User: My target is the SH3b domain of probable endopeptidase p60 from Listeria grayi.

Target sequence: KVEKSVSATWLNVRHAPDANEKILTSLKGRTVVKVESSEANGWNKISFDNGKTGYVNGKYLSDAK

Starting antibody Fv: VH: QVQLVQSGAEVKKPGASVKVSCKAFGYTFTDHYIHWVRQAPGQGLEWVGWINPDDGRTKYAQKFQGRVTMTRDTSISTAYMELSRLRSDDTAVYYCARFLTIENPDGGSVWGQGTMVTVSS VL: DIQMTQSPSSVSASVGDRVTIACRASQDISFHVNWYQQRPGKAPQLLIYAASNLQSGVPSRFSGSGSGTDFTLTINSLQPEDFATYYCQQDDGSPYTFGGGTKLEIK

Structure prediction before any mutation:
Amino acid sequence: KVEKSVSATWLNVRHAPDANEKILTSLKGRTVVKVESSEANGWNKISFDNGKTGYVNGKYLSDAK
Amino acid sequence: QVQLVQSGAEVKKPGASVKVSCKAFGYTFTDHYIHWVRQAPGQGLEWVGWINPDDGRTKYAQKFQGRVTMTRDTSISTAYMELSRLRSDDTAVYYCARFLTIENPDGGSVWGQGTMVTVSS
Amino acid sequence: DIQMTQSPSSVSASVGDRVTIACRASQDISFHVNWYQQRPGKAPQLLIYAASNLQSGVPSRFSGSGSGTDFTLTINSLQPEDFATYYCQQDDGSPYTFGGGTKLEIK
Repeated sequence: KVEKSVSATWLNVRHAPDANEKILTSLKGRTVVKVESSEANGWNKISFDNGKTGYVNGKYLSDAK
Repeated sequence: QVQLVQSGAEVKKPGASVKVSCKAFGYTFTDHYIHWVRQAPGQGLEWVGWINPDDGRTKYAQKFQGRVTMTRDTSISTAYMELSRLRSDDTAVYYCARFLTIENPDGGSVWGQGTMVTVSS
Repeated sequence: DIQMTQSPSSVSASVGDRVTIACRASQDISFHVNWYQQRPGKAPQLLIYAASNLQSGVPSRFSGSGSGTDFTLTINSLQPEDFATYYCQQDDGSPYTFGGGTKLEIK
């Protein structure tokens, strides 16, 4: 529900909330995503591209404006 | 100065175990996975596994399952790799490394100096 | 597991030559390939990340290209310090696998 923006030049979206899990896609900086949930480890489940979902490191998300 | 410093060379007999340490300097140890990669003399690079220093989770290459254990001590920013039931073909230089991520490429890839483990009777 | 098939296994070349090294992934890995240089007795050093991006401090004679399954490292105008072994590595997902290496030797 919360919109956030990718704050790194590239951000990998993964199938599970772990930095070494299979990459589904990579989002360019400033891409806006919806955060669906947050994991205890700081990873966020996001939705993007008309309903696709995956996990990103929340460290590289910032408030959208 | 981001740096990984490994323990010294080891000579072991077949059947023994070895534990190699990797101490991290210059960055927040729990923010980056530590990977272990080995290289037998004259051979290529072989990924052994990783540890997440934050929570202790690990993943090992299938060939090492049951023989390798990776641990860490966050109080001294040190990762460890222990390999048991050593064989002569485990003779290799063992590296610890922090790999580059595209999210934060400025840190680059950082490798320890390597630890030679020699297994001979 | 993703296999990385690297070719050639060795190449003999002269200072000033252009050398091309290939790496093929067993499945689509987008641009998630890194290239490393390893000099004898030293740890590997990152040259190229995300298929085509030069690591800071790496000379511009090095370049990387490719996406999907086929990737190339090119070294233009070889210098004496470039005689080393080169590895591709995928970081699309663990286990992180390396190519078999390409030893670049002086002719």

Where is the site?

Advisor: It spans strand residues W10 to N12, R14 and S26, and loop residues including P17 to I23, K59 and Y60. Target residues are unprefixed, H: and L: mark the antibody's heavy and light chains, and numbering is sequential along each chain. All structures and outcomes here are computed predictions, untested by experiment.

User: L:F31 rests against W10 and S26. Does L:F31V render the binder less effective in the model?

Advisor: Yes, less effective. Valine makes no lasting contact, and neighbouring L:H32 loses its hydrogen bond to S26. The smaller side chain probably cannot reach.

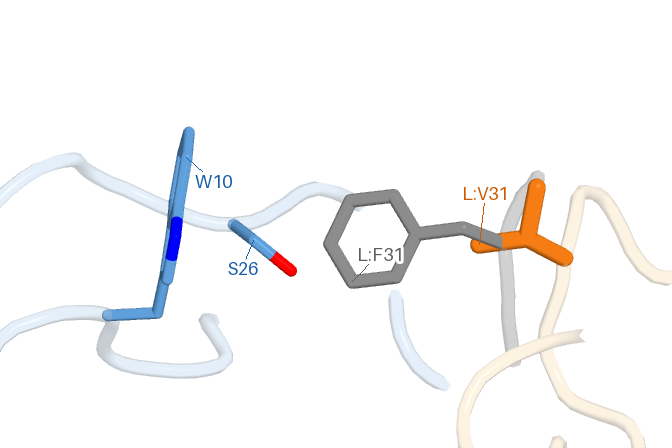
L:F31V near W10 and S26, with the old side chain gray, the new one orange and target residues blue. These views use one predicted model apiece and draw its polar contacts as dashes; the text follows the consensus of the predictions, so the two can differ.

User: H:E103 touches L11, N12 and Y60 and hydrogen-bonds to the N12 backbone. Should I expect H:E103N to leave binding intact, or change it?

Advisor: Expect a change, much for the worse. The binder's placement becomes unreliable. Glutamate's reach or charge may be needed.

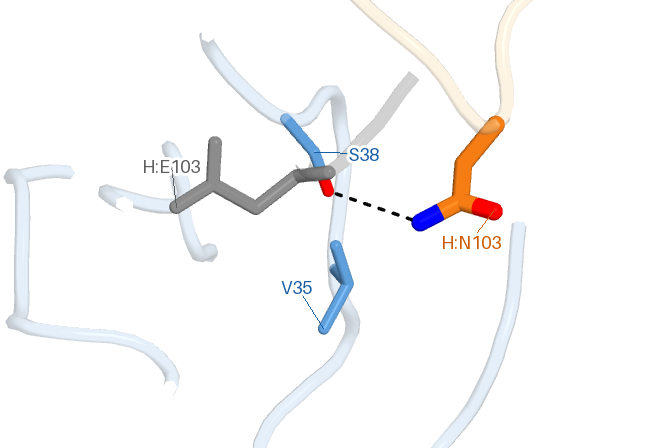
H:E103N with V35 and S38, the old binder overlaid on the new pose.

User: H:R57 forms a salt bridge with D18. Is H:R57K predicted to be better, worse or the same as the running best?

Advisor: About the same, so arginine stays. Lysine only grazes D18, suggesting the bridge contributes little.

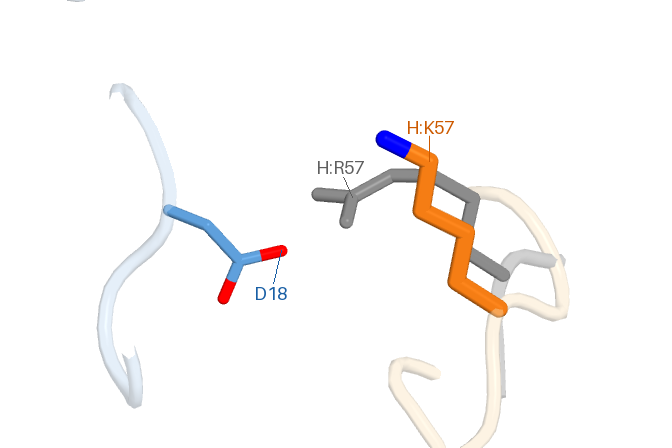
H:R57K beside D18.

User: H:W50 lies against N20. Is H:W50G tolerated without loss of predicted affinity?

Advisor: Yes, and it even improves slightly, making this design the running best. Glycine has no stable contact, but H:K59 gains a salt bridge with E21. Removing the bulky ring may let that pair meet.

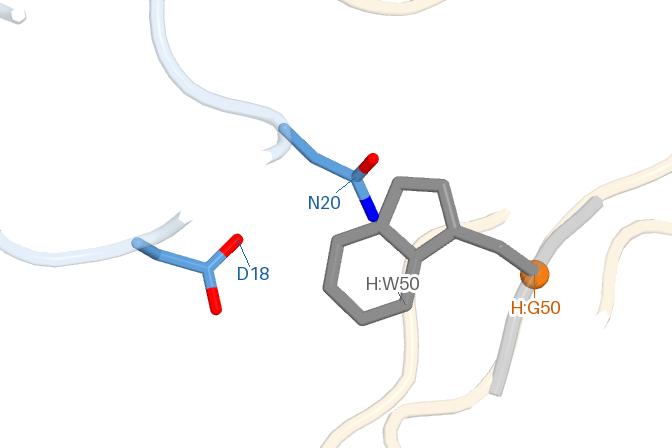
H:W50G with D18 and N20.

User: H:I102 sits against W10 and N12. Does H:I102Y weaken or strengthen modelled binding?

Advisor: It weakens it greatly, leaving no trustworthy pose to interpret. Perhaps the ring is too large for this spot.

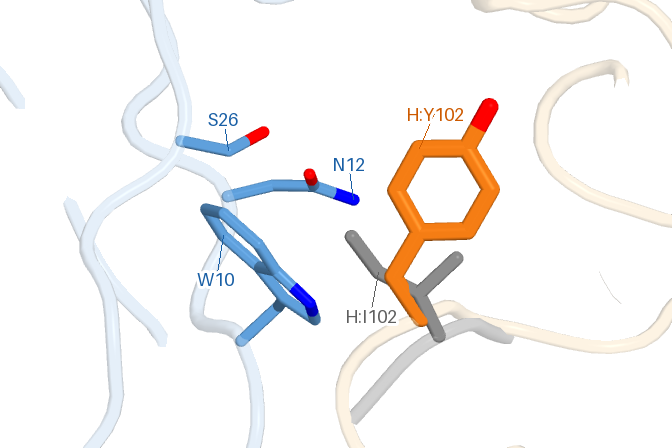
H:I102Y with W10, N12 and S26.

User: H:Y33 hydrogen-bonds to D18 and touches D18 and N20. Weaker or stronger in prediction: the binder with H:Y33H?

Advisor: Neither, so tyrosine stays. Histidine keeps the hydrogen bond and touches A19 and N20, so one polar ring apparently stands in for another.

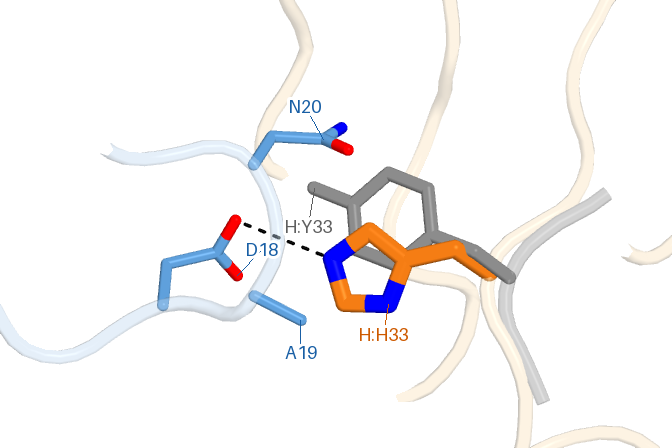
H:Y33H with D18, A19 and N20.

User: Back to H:E103, against L11, N12 and Y60. Does H:E103S make predicted binding less effective?

Advisor: Yes, less effective. Serine still touches Y60, but hydrogen-bonds to the backbone of W10 instead of N12 and gives up L11. Like asparagine, it is shorter and uncharged, which may explain both losses.

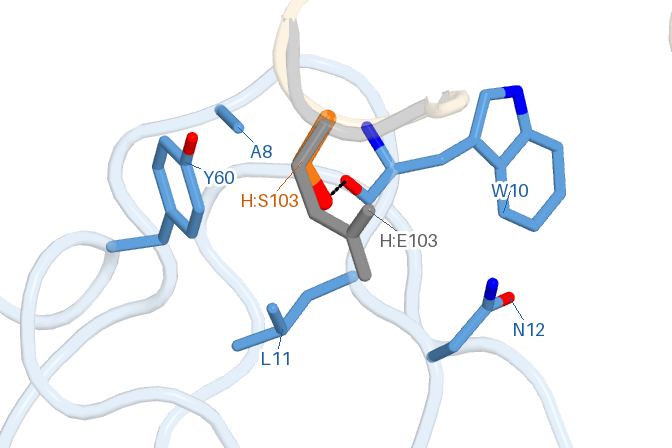
H:E103S with W10, L11, N12 and Y60.

User: H:Y33 contacts D18 and N20. Should I expect H:Y33K to leave binding intact, or change it?

Advisor: Expect a change for the worse. Lysine forms a salt bridge with D18 and touches A19 and N20, but the H:K59 bridge to E21 and an L:S94 hydrogen bond to N20 disappear. A ring seems more useful here than a complementary charge.

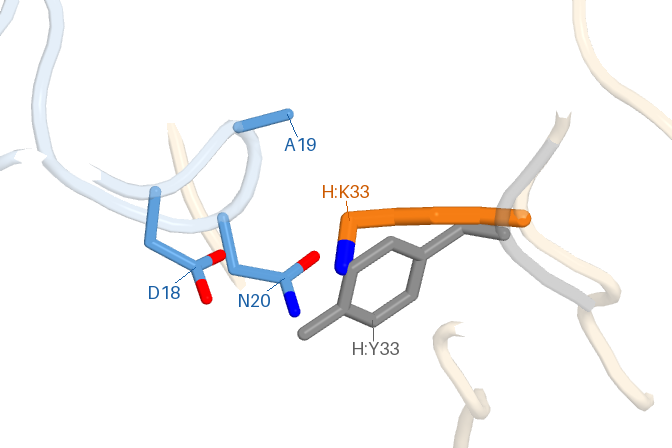
H:Y33K with D18, A19 and N20.

User: L:Y96 leans on N20, hydrogen-bonding to it and the A19 backbone. Is L:Y96K predicted to be better, worse or the same as the running best?

Advisor: Better, and it carries forward. Lysine drops those contacts and sits near the similarly positive R14, so its own contacts don't explain the gain. New hydrogen bonds from H:N52 to D18 and L:S94 to N20 may contribute.

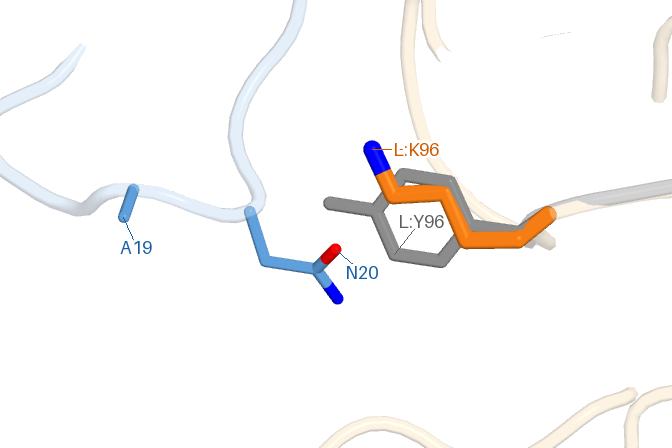
L:Y96K with A19 and N20.

User: H:N104 just brushes Y60. Is H:N104E tolerated without loss of computed affinity?

Advisor: Yes, and it even improves, giving a new running best. Glutamate forms a salt bridge with the target's K59 and both touches and hydrogen-bonds to Y60. Its added length and charge likely outweigh L:F31 losing contact with W10.

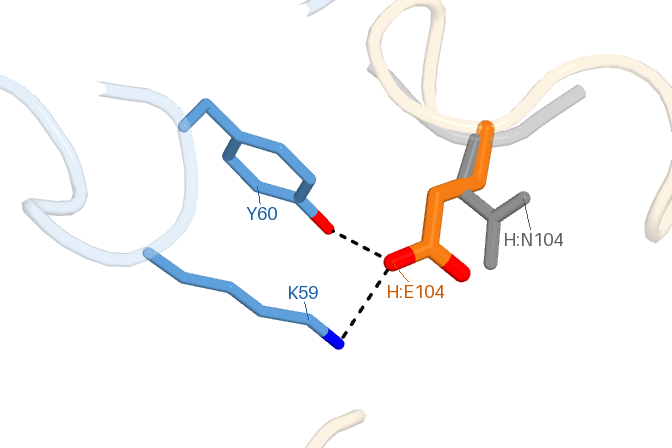
H:N104E with the target's K59 and Y60.

User: H:I102 still meets W10 and N12. Does H:I102W weaken or strengthen predicted binding?

Advisor: It weakens it sharply. Tryptophan keeps W10 but trades N12 for S26. As with tyrosine, a large ring probably fits poorly, despite contacts gained elsewhere.

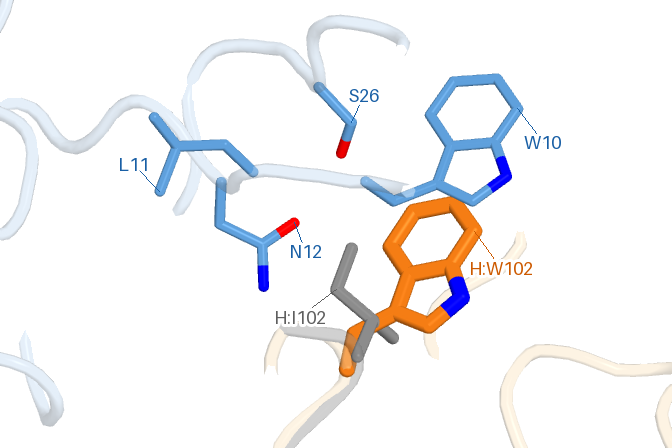
H:I102W with W10, L11, N12 and S26.

User: L:K96 sits near R14. Weaker or stronger in the model: the binder with the reversion L:K96Y?

Advisor: Weaker, although tyrosine regains its hydrogen bonds to A19 and N20. Both directions of the substitution favor lysine, for reasons the contacts don't reveal.

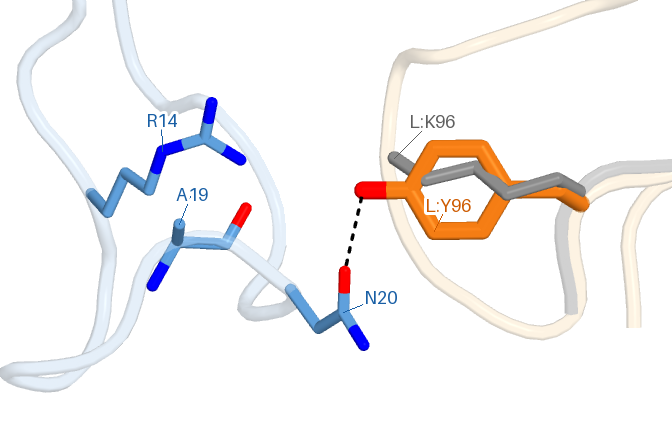
L:K96Y with R14, A19 and N20.

User: H:H35 scarcely reaches N20. Does H:H35Q render the modelled binder less effective?

Advisor: Yes, less effective. Glutamine hydrogen-bonds to N20, but H:D31 loses a salt bridge with the target's K59, and H:D55 approaches the similarly negative D18. Those shifts may cost more than the bond earns.

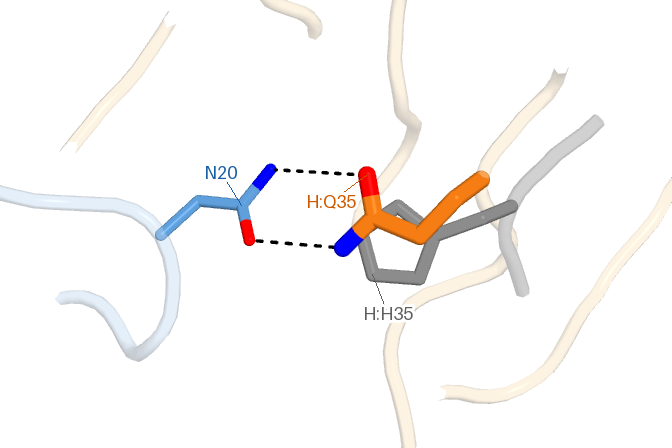
H:H35Q beside N20.

User: H:Y33 now lies along D18, A19 and N20, hydrogen-bonding to D18. Should I expect H:Y33H to leave this design's binding intact, or change it?

Advisor: Expect it to stay about intact; tyrosine is kept. Histidine again bonds to D18 and touches A19 and N20, apparently doing the same job.

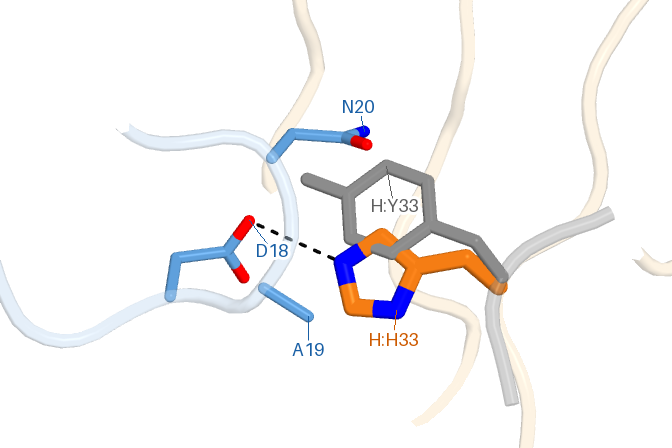
H:Y33H alongside D18, A19 and N20.

User: With H:I102 against W10 and N12, is H:I102M predicted to be better, worse or the same as the running best?

Advisor: Worse. Methionine touches the same residues, so its contacts don't explain the loss. Isoleucine's compact, branched shape may fit better than either a flexible chain or a ring.

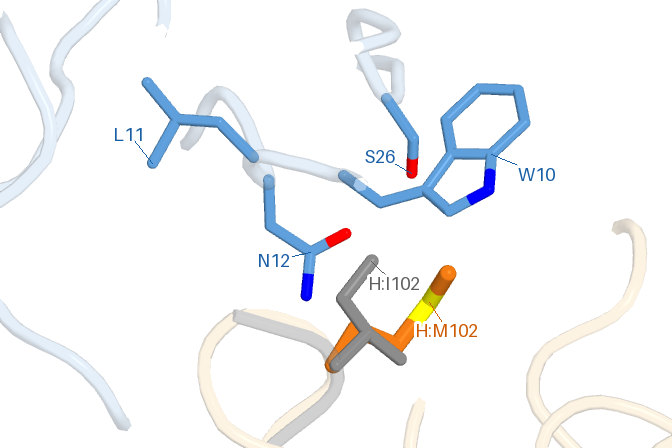
H:I102M with W10, L11, N12 and S26.

User: L:H32 rests on I23. Is L:H32Y tolerated without loss of predicted affinity?

Advisor: Probably not, so histidine stays. Tyrosine keeps I23 and adds hydrogen bonds to the side chain and backbone of S26, leaving the apparent loss unexplained.

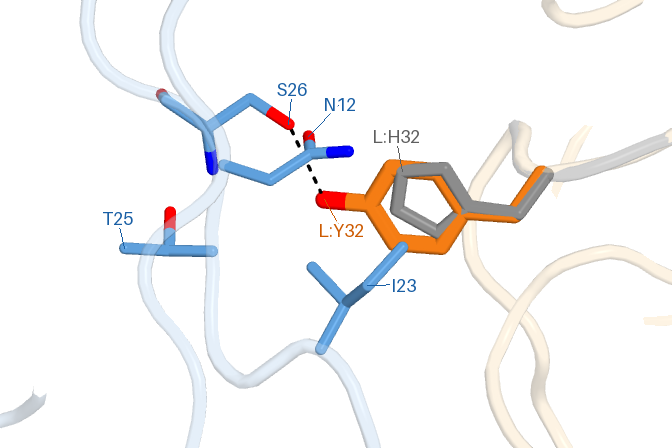
L:H32Y with N12, I23, T25 and S26.

User: Which design is best overall?

Advisor: H:W50G/H:N104E/L:Y96K, which has a confidently modelled interface and is predicted to bind far better than the start.

Its sequence: VH: QVQLVQSGAEVKKPGASVKVSCKAFGYTFTDHYIHWVRQAPGQGLEWVGGINPDDGRTKYAQKFQGRVTMTRDTSISTAYMELSRLRSDDTAVYYCARFLTIEEPDGGSVWGQGTMVTVSS VL: DIQMTQSPSSVSASVGDRVTIACRASQDISFHVNWYQQRPGKAPQLLIYAASNLQSGVPSRFSGSGSGTDFTLTINSLQPEDFATYYCQQDDGSPKTFGGGTKLEIK

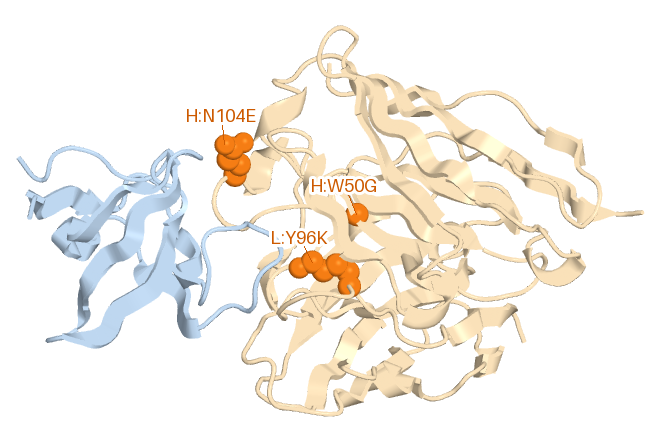
The final complex, with the target pale blue, the binder pale orange and side chains differing from the start as orange spheres.

User: What does this target want from a binder?

Advisor: The predictions favor a CDR-H3 with compact, branched H:I102 against W10 and N12, followed by two glutamates: H:E103 reaching L11, Y60 and the N12 backbone, and H:E104 pairing with the target's K59 and Y60.

Along the D18 to I23 loop, they favor a polar ring, tyrosine or histidine, at H:33 in CDR-H1, lysine over tyrosine at L:96 in CDR-L3 and, slightly, glycine over tryptophan at H:50 in CDR-H2. H:57 accepts arginine or lysine. L:D92 holds K22 and I23, though no substitution tests it. In CDR-L1, they favor keeping L:F31, despite its faded contacts, and probably L:H32.

They argue against large rings or methionine at H:102, shorter neutral residues at H:103, lysine at H:33 and glutamine at H:35. An extra hydrogen bond or salt bridge does not by itself mean better predicted binding.